Target, alpha-IPM isomerase: MTRILARGVIRAFGDDVNTDYIVPSRRKKETIDPERLRHFMFEDIEPDFFASLTDSTILCAGTNFGCGSAMEVAVTVPISAGVRAVVARSFARTYQRNAINNGLLTLKADTSALPANEEARIVEDAGEILVEAASGVTVRCDPMPEFVIDMIRHGGLLEYLKAHGRFPEQRA

Starting binder, a nanobody: EVQLVESGGGLVQPGRSLTLSCAASGFIFFLSVMGWYRQAPGKQRELVAAISGFKAIYADSVKGRFTISRDNAKNSIYLQMNSLRPEDTALYYCAALISAAFLQYWGQGTQVTVSS

Predicted complex (target, then binder):
């Protein structure tokens, strides 16, 4: 059965997208509220980036997305801004952990073929995860364990625990 | 080696307060989801509260009475238990949920008994 994991307009970035680009450190001095901080998301790269977004966004990037200091707001702010997934060639380890815990879908793929500024959907069928752009471009993502998908669909680890009362069982 | 050491349990009267502490070591603390579970005699272990970064959740039965908090500098979590009731009597466990490996670790527990 095919499941739709996310939809959105692709917004593209390069390699080494630092958490300070996602949420400028100077803005964190004023607030930690993602709904206030989202107005400044990526502002050092593209002024008024948040104002240019539609309801749902898929971020597309190269290697090492989320590098730099580990900050939870570098995940919660994109979520607040309507980012439904990040597809990148690779992620900083701490970014990916924070993303899973907060329910942001992060997928590894060869993103070189994905078209910017197009509507796309991310689908899963029989363990295969694909990004399908409106133009017909299709990119295969690395697989993701079902329980991780399930946690993300609940909105992260805490929301999963709230619903189930326990952490998913996992093999040693 | 992961270690979780609970303290602060004891015998208290209904309506009183108690604070539990859990000191953690052997893993990257600030990346973990930490929690408190409890098990009353003859019952299954149940979630009391959990905390991830700055966000916390609570079981309905303790919401408004209990507060979980986290001190990353001391690698510790706390459970402030106010307005204690006899049904809060249980063995309280600290738990660490290490998301990278999706492993659950438990302390030995600290007994809380609420009785006249």
């Amino acid at each position: 059965m095919t499941r739709i994991l996310a939809r959105g307009v692709i917004r593209a970035f390069g390699d080494d997208v630092n958490t300070d680009y996602i949420v400028p450190s100077r803005r964190k001095k004023e607030t930690i509220d993602p709904e206030r901080l989202r107005h400044f998301m990526f502002e050092d790269i593209e002024p008024d980036f948040f104002a240019s977004l539609t309801d749902s966004t898929i971020l597309c990037a190269g290697t090492n997305f989320g590098c730099g200091s580990a900050m939870e707001v570098a995940v919660t702010v994109p979520i607040s801004a309507g980012v439904r997934a990040v597809v990148a060639r690779s992620f900083a380890r701490t970014y990916q952990r924070n993303a899973i815990n907060n329910g942001l879908l992060t997928l590894k793929a060869d993103t070189s073929a994905l078209p910017a500024n197009e509507e796309a959907r991310i689908v899963e069928d029989a363990g295969e995860i694909l990004v399908e752009a409106a133009s017909g471009v299709t990119v295969r993502c690395d697989p993701m364990p079902e329980f991780v998908i399930d946690m993300i669909r609940h909105g992260g680890l805490l929301e999963y625990l709230k619903a189930h009362g326990r952490f998913p069982e996992q093999r040693a | 080696e992961v270690q979780l050491v609970e303290s602060g349990g004891g015998l208290v009267q209904p309506g009183r307060s108690l604070t539990l502490s859990c000191a953690a070591s052997g893993f990257i603390f600030f990346l973990s989801v930490m929690g408190w579970y409890r098990q009353a005699p003859g019952k299954q272990r149940e979630l009391v509260a959990a905390i991830s970064g700055f966000k916390a959740i609570y079981a309905d039965s303790v919401k408004g009475r209990f507060t979980i908090s986290r001190d990353n500098a001391k690698n510790s979590i706390y459970l402030q238990m106010n307005s204690l009731r006899p049904e809060d009597t249980a063995l309280y466990y600290c738990a660490a949920l290490i998301s990278a490996a999706f492993l659950q670790y438990w302390g030995q527990g600290t007994q809380v008994t609420v009785s006249s």

The site is largely helical. The target's L157, L158, L161 and F147 form a hydrophobic surface with F167 from a loop, while its E72, R93, R97 and N101 offer polar groups. Numbering is sequential along each chain and follows no antibody scheme. Every structure and effect here comes from computation, with nothing measured in a lab.

## Mutant 1: I57F

The binder's I57, in CDR2, rests against the target's L158, L161 and K162. What happens when I57F puts an aromatic ring there?

Result: The predicted effect is negative, and the starting design stays. The mutant cannot be placed reliably on the target, perhaps because the ring needs more room than isoleucine.

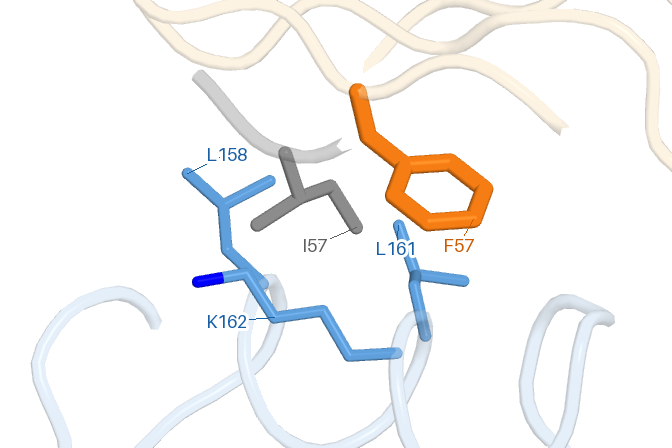
I57F beside the target's L158, L161 and K162, with the old side chain gray, the new one orange and target residues blue. These views use one predicted model apiece and draw its polar contacts as dashes; the discussion ignores those that don't recur across predictions.

## Mutant 2: L103T

In CDR3, L103 only grazes the target's F167 and Q170. How does L103T, a smaller and more polar side chain, fare?

Result: It is predicted to be damaging. No convincing binding arrangement emerges, and leucine's sparse contacts do not explain why.

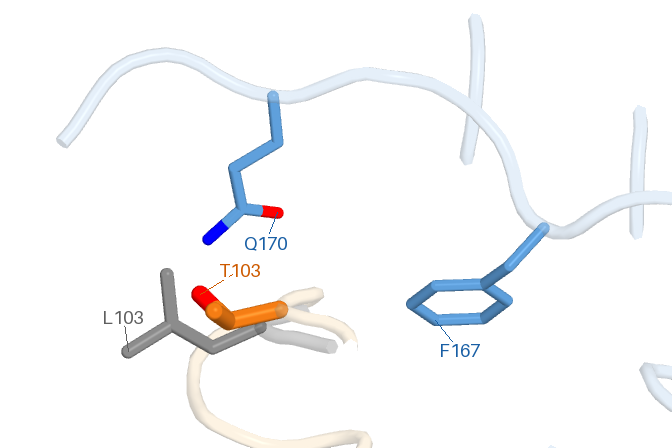
L103T laid onto the earlier design's pose, near the target's F167 and Q170.

## Mutant 3: V33M

V33 in CDR1 touches the target's L157. What does V33M do by lengthening this hydrophobic side chain?

Result: The change has a negative predicted effect. The binder's position becomes uncertain, suggesting that the space beside L157 suits a compact residue.

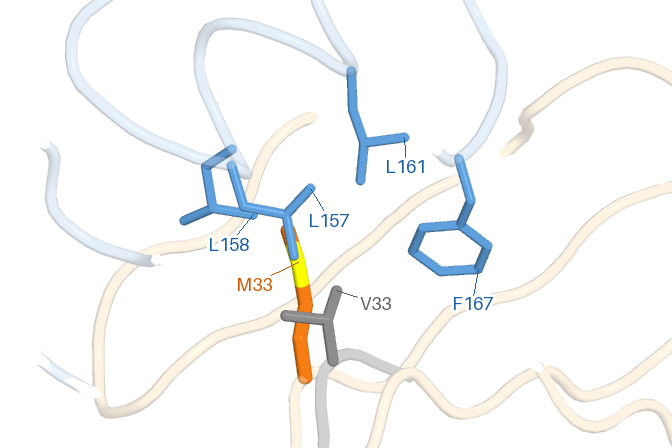
V33M with the target's L157, L158, L161 and F167.

## Mutant 4: L97Y

The binder's L97, in CDR3, lies against the target's L161 and F167. How does this surface respond to L97Y, a ring bearing a hydroxyl?

Result: The change is predicted to be tolerated, with no clear gain, so it is not kept. Y97 contacts L157 and F167, while the binder's F102 loses its contact with F167. A ring seems to fit, but here it mainly rearranges the packing.

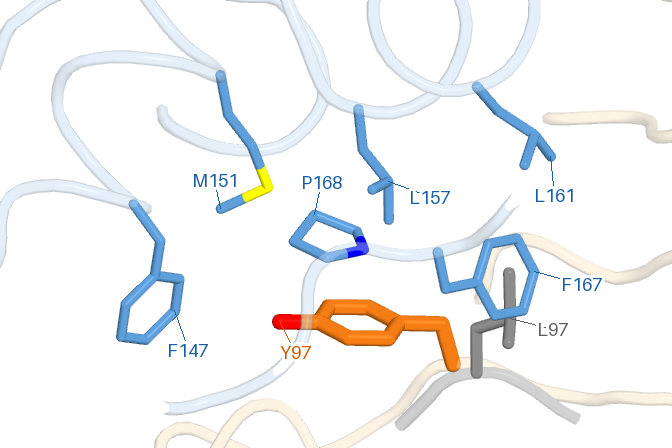
L97Y among target residues including L157, L161 and F167.

## Mutant 5: Q104L

Q104 in CDR3 leans on the target's F167 and hydrogen bonds to its backbone. What follows when Q104L exchanges the amide for hydrocarbon?

Result: Leucine is predicted to be damaging, and the complex is no longer well defined. Its side chain cannot make the hydrogen bond, which may matter in the starting design.

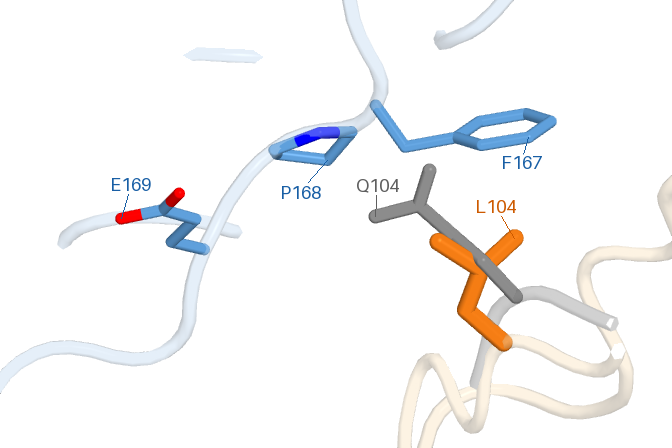
Q104L beside the target's F167, P168 and E169.

## Mutant 6: A56I

A56 in CDR2 hardly reaches the target's L158. What is the effect of adding bulk with A56I?

Result: The predicted effect is negative, with no dependable placement of the binder. The contacts offer no explanation, though a branched residue might disturb the shape of CDR2.

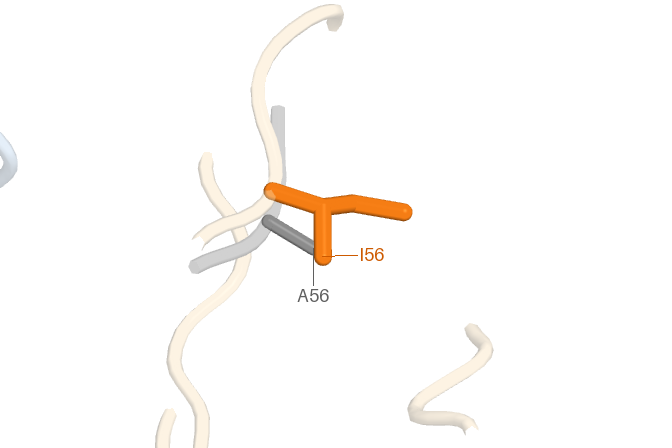
A56I, with no target residue close enough to be drawn.

## Mutant 7: S99D/L103I

In CDR3, S99 brushes the target's R97 and N101, and L103 skims F167 and Q170. How does S99D/L103I, adding a charge and moving a branch, turn out?

Result: Together the changes are predicted to be damaging, and the binding geometry is unresolved. An acid near an arginine does not guarantee a gain, although either change could be responsible.

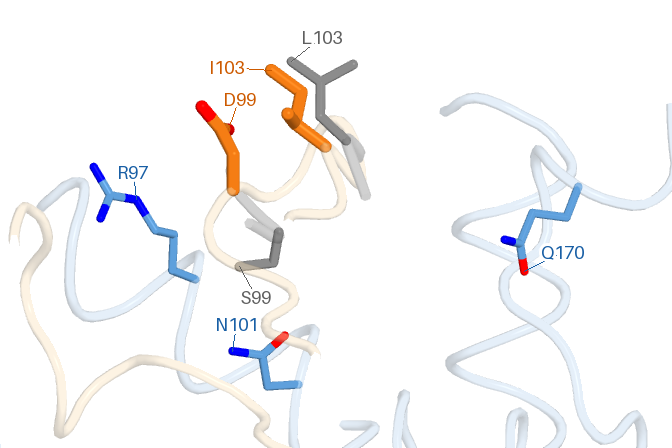
S99D/L103I with the target's R97, N101 and Q170.

## Mutant 8: S52D/F102N

S52 in CDR2 contacts the target's L158, while F102 in CDR3 nestles among F147, V148, M151, F167 and Q170. What happens when S52D/F102N makes both positions more polar?

Result: The pair's predicted effect is negative, and no trustworthy complex is found. Removing a ring from hydrophobic surroundings is a plausible cause, but its effect cannot be separated from that of the new charge.

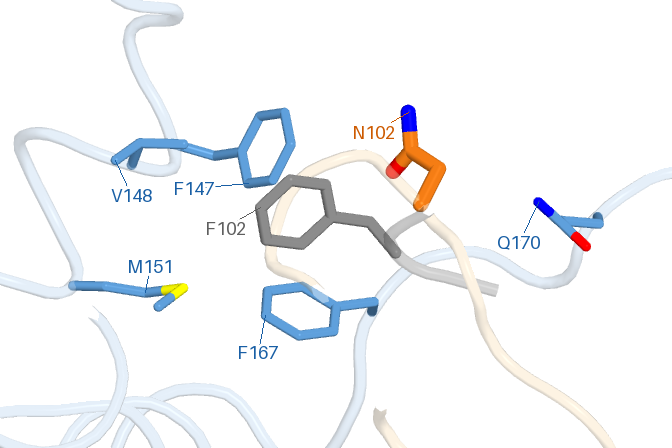
F102N with the target's F147, V148, M151, F167 and Q170.

## Mutant 9: S52T

The binder's S52 sits against the target's L158. What does S52T do, keeping the hydroxyl and adding a methyl group?

Result: Threonine is predicted to be damaging. The binder finds no clear position, hinting that there is little room for a branch here.

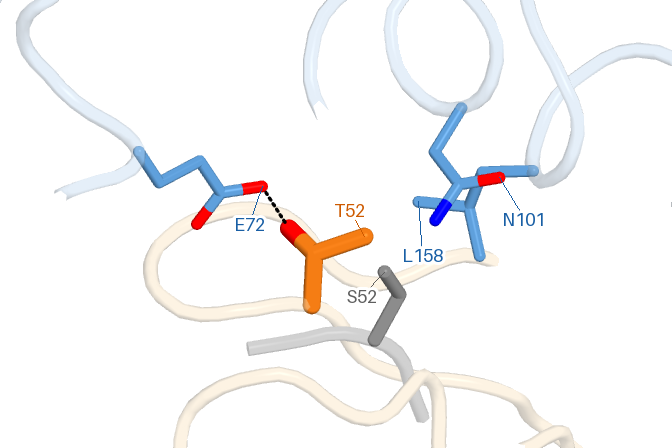
S52T near the target's E72, N101 and L158.

## Mutant 10: G53F

G53 in CDR2 makes only glancing contact with the target's E72. What comes of giving it a large side chain with G53F?

Result: The predicted effect is negative, leaving the starting design as the best design so far. The mutant's placement is unreliable. The loop may need glycine's flexibility, or a hydrophobic ring may sit poorly beside an acid.

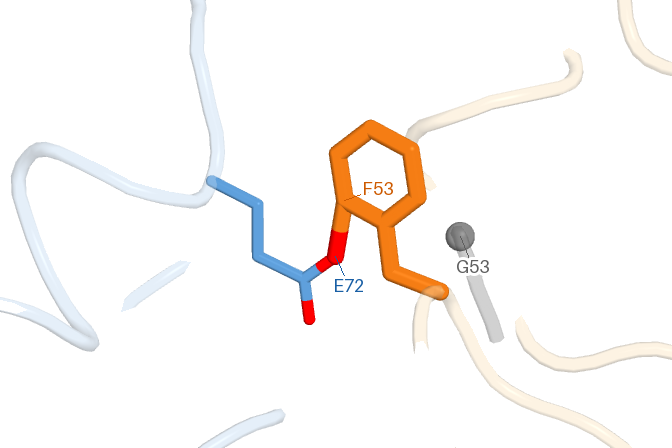
G53F beside the target's E72.

## Mutant 11: L97F

Back in CDR3, L97 contacts the target's L161 and F167. How does L97F, a ring without a hydroxyl, fare?

Result: It is predicted to be advantageous, and this mutant becomes the best design so far. F97 keeps both contacts. In the framework, Y37 now touches the target's G165 and hydrogen bonds to its backbone, although K63 comes near the like charge of the target's K162. The comparison with tyrosine suggests that this hydrophobic surface prefers a ring with no polar tip.

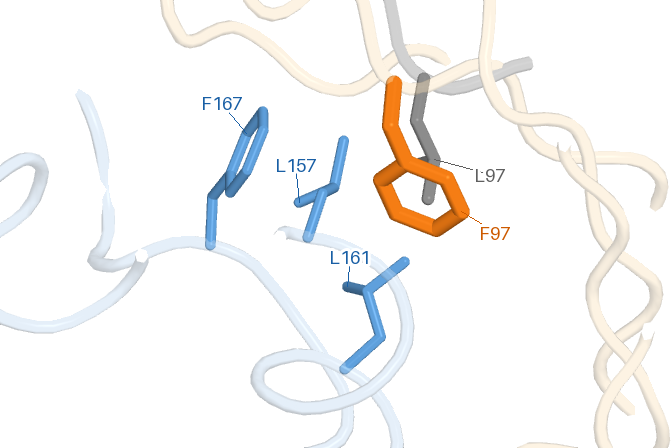
L97F with the target's L157, L161 and F167.

## Mutant 12: V33Y/S52Y

With F97 carried forward, the binder's V33 touches the target's L157, and S52 touches L158. What happens when V33Y/S52Y places rings at both positions?

Result: The predicted effect is strongly negative, with no credible arrangement of the two proteins. Crowding is a likely reason, consistent with the earlier enlargements at both positions, though neither tyrosine can be blamed alone.

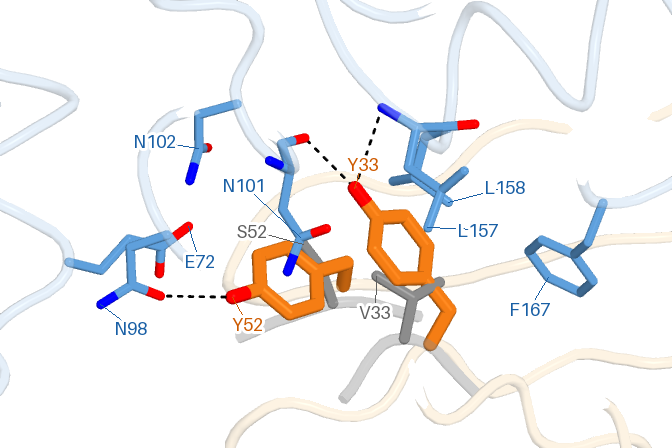
V33Y/S52Y among target residues including E72, N101, L157 and L158.

## Mutant 13: F54Y/A100D

F54 in CDR2 lies against the target's E72, and A100 in CDR3 against its R97. What does F54Y/A100D do by adding a hydroxyl and a negative charge?

Result: The predicted effect is positive, and both changes join F97 in the best design so far. D100 stays against R97 and forms a salt bridge with it, while Y54 only grazes the target's P34 and E72. The binder's I57 gains contact with L161 and its F102 with Q170, but Q104 loses its hydrogen bond to F167, so that bond appears dispensable here. Charge pairing is a plausible reason for the gain, though neither change is tested alone.

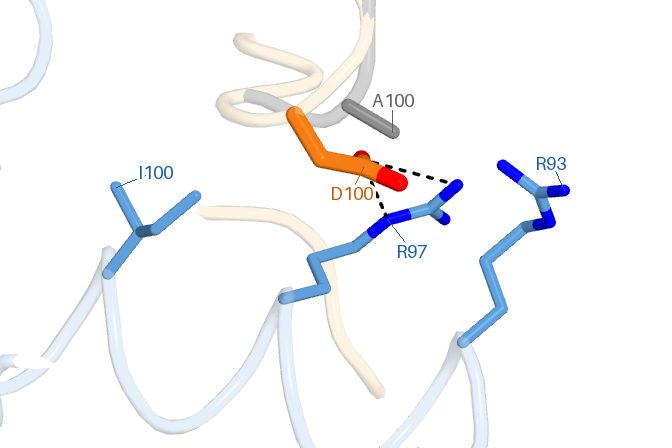
A100D with the target's R93, R97 and I100.

## Mutant 14: L31G/S52T

L31 in CDR1 now contacts the target's A70 and T94, and its backbone hydrogen bonds to N101. S52 still touches L158. How does L31G/S52T, removing one side chain and enlarging another, turn out?

Result: The combination is predicted to be damaging and is dropped. G31 retains the backbone bond but loses leucine's packing, while T52 stays against L158. Glycine may loosen CDR1, but S52T is unfavorable on its own in the starting design and could account for the loss.

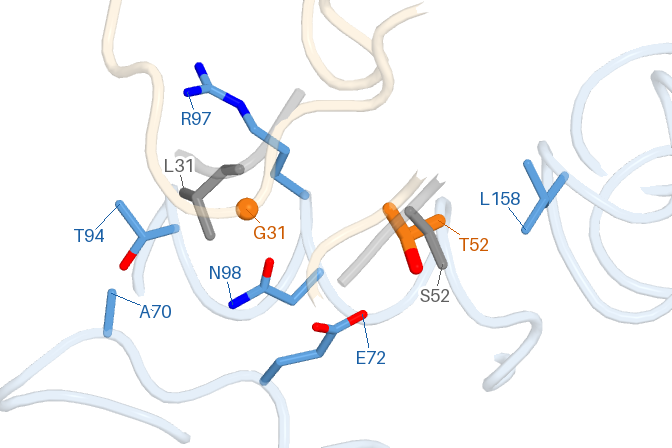
L31G/S52T with target residues including A70, E72, T94 and L158.

## Mutant 15: L31S

The binder's L31 rests on the target's A70 and T94, with its backbone bonded to N101. What follows when L31S makes it small and polar?

Result: Serine is predicted to be advantageous and enters the best design so far. S31 keeps the backbone bond, and both touches and hydrogen bonds to the target's R97, which the binder's I98 now contacts too. In CDR2, S52 leaves L158 to hydrogen bond with E72, and the backbone of Y54 also bonds to E72. A small hydroxyl side chain may let the loops settle against the polar part of the site.

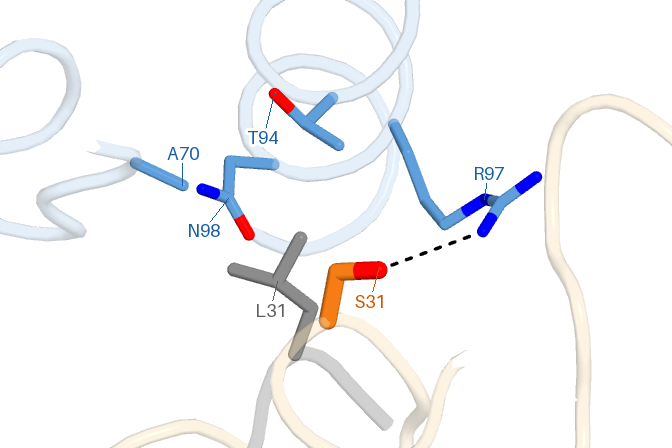
L31S with the target's A70, T94, R97 and N98.

## Mutant 16: D100I/F102Y

The binder's D100 now forms salt bridges with the target's R93 and R97, while F102 contacts F147 and the stretch from F167 to Q170. What does D100I/F102Y do by removing a charge and adding a hydroxyl?

Result: The pair is predicted to be severely damaging and is not kept. The binder's I100 has no lasting contact with the target. Y102 shifts toward P145 and V148, keeping F147, and its backbone hydrogen bonds to Q170. The target's R97 also loses packing from S31 and I98, and its backbone loses a hydrogen bond from S99. Losing the salt bridges probably unsettles this network, though the displaced ring may contribute.

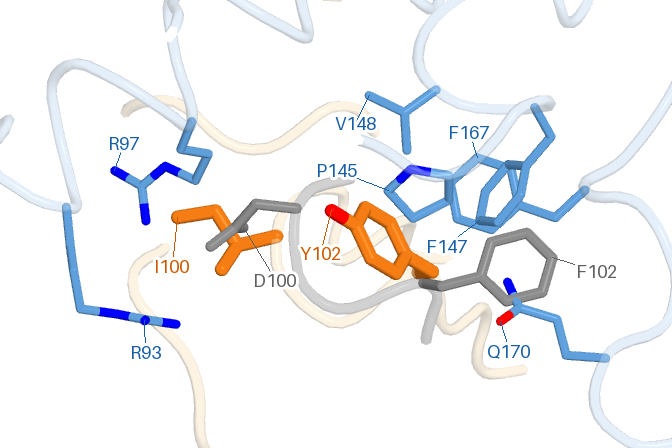
D100I/F102Y with target residues including R93, R97, F147 and Q170.

## What this target wants

The overall best design is mutant 15, carrying L31S/F54Y/L97F/A100D: EVQLVESGGGLVQPGRSLTLSCAASGFIFFSSVMGWYRQAPGKQRELVAAISGYKAIYADSVKGRFTISRDNAKNSIYLQMNSLRPEDTALYYCAAFISDAFLQYWGQGTQVTVSS

It is predicted to be far better than the starting design, with moderate confidence in the modelled interface.

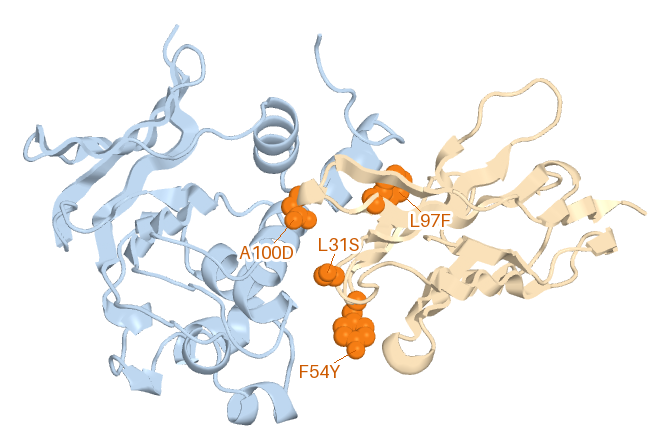
The final complex, with the target pale blue, the binder pale orange and side chains that differ from the start as orange spheres.

On the hydrophobic surface, the predictions favor nonpolar side chains of closely matched size: phenylalanine at binder position 97 against the target's L161 and F167, compact V33 against L157, and I57 against L158. F102 spans the target's F147 and its F167 loop, while the framework adds L47 against L161 and Y37 bonded to the backbone of G165.

On the polar side, they favor complementary partners. The binder's S31 and S99 hydrogen bond with the target's R97 and N101, and its S52 and the backbone of G53 and Y54 bond to E72. D100 pairs with R93 and R97, although its benefit is seen only together with F54Y.

The predictions argue against extra bulk at binder positions 33, 52, 53, 56 and 57, and against L103T and Q104L. Replacing F102 or D100 also looks risky, on the evidence of paired changes. Even positions with little target contact, such as 56 and 103, should not be assumed free to vary.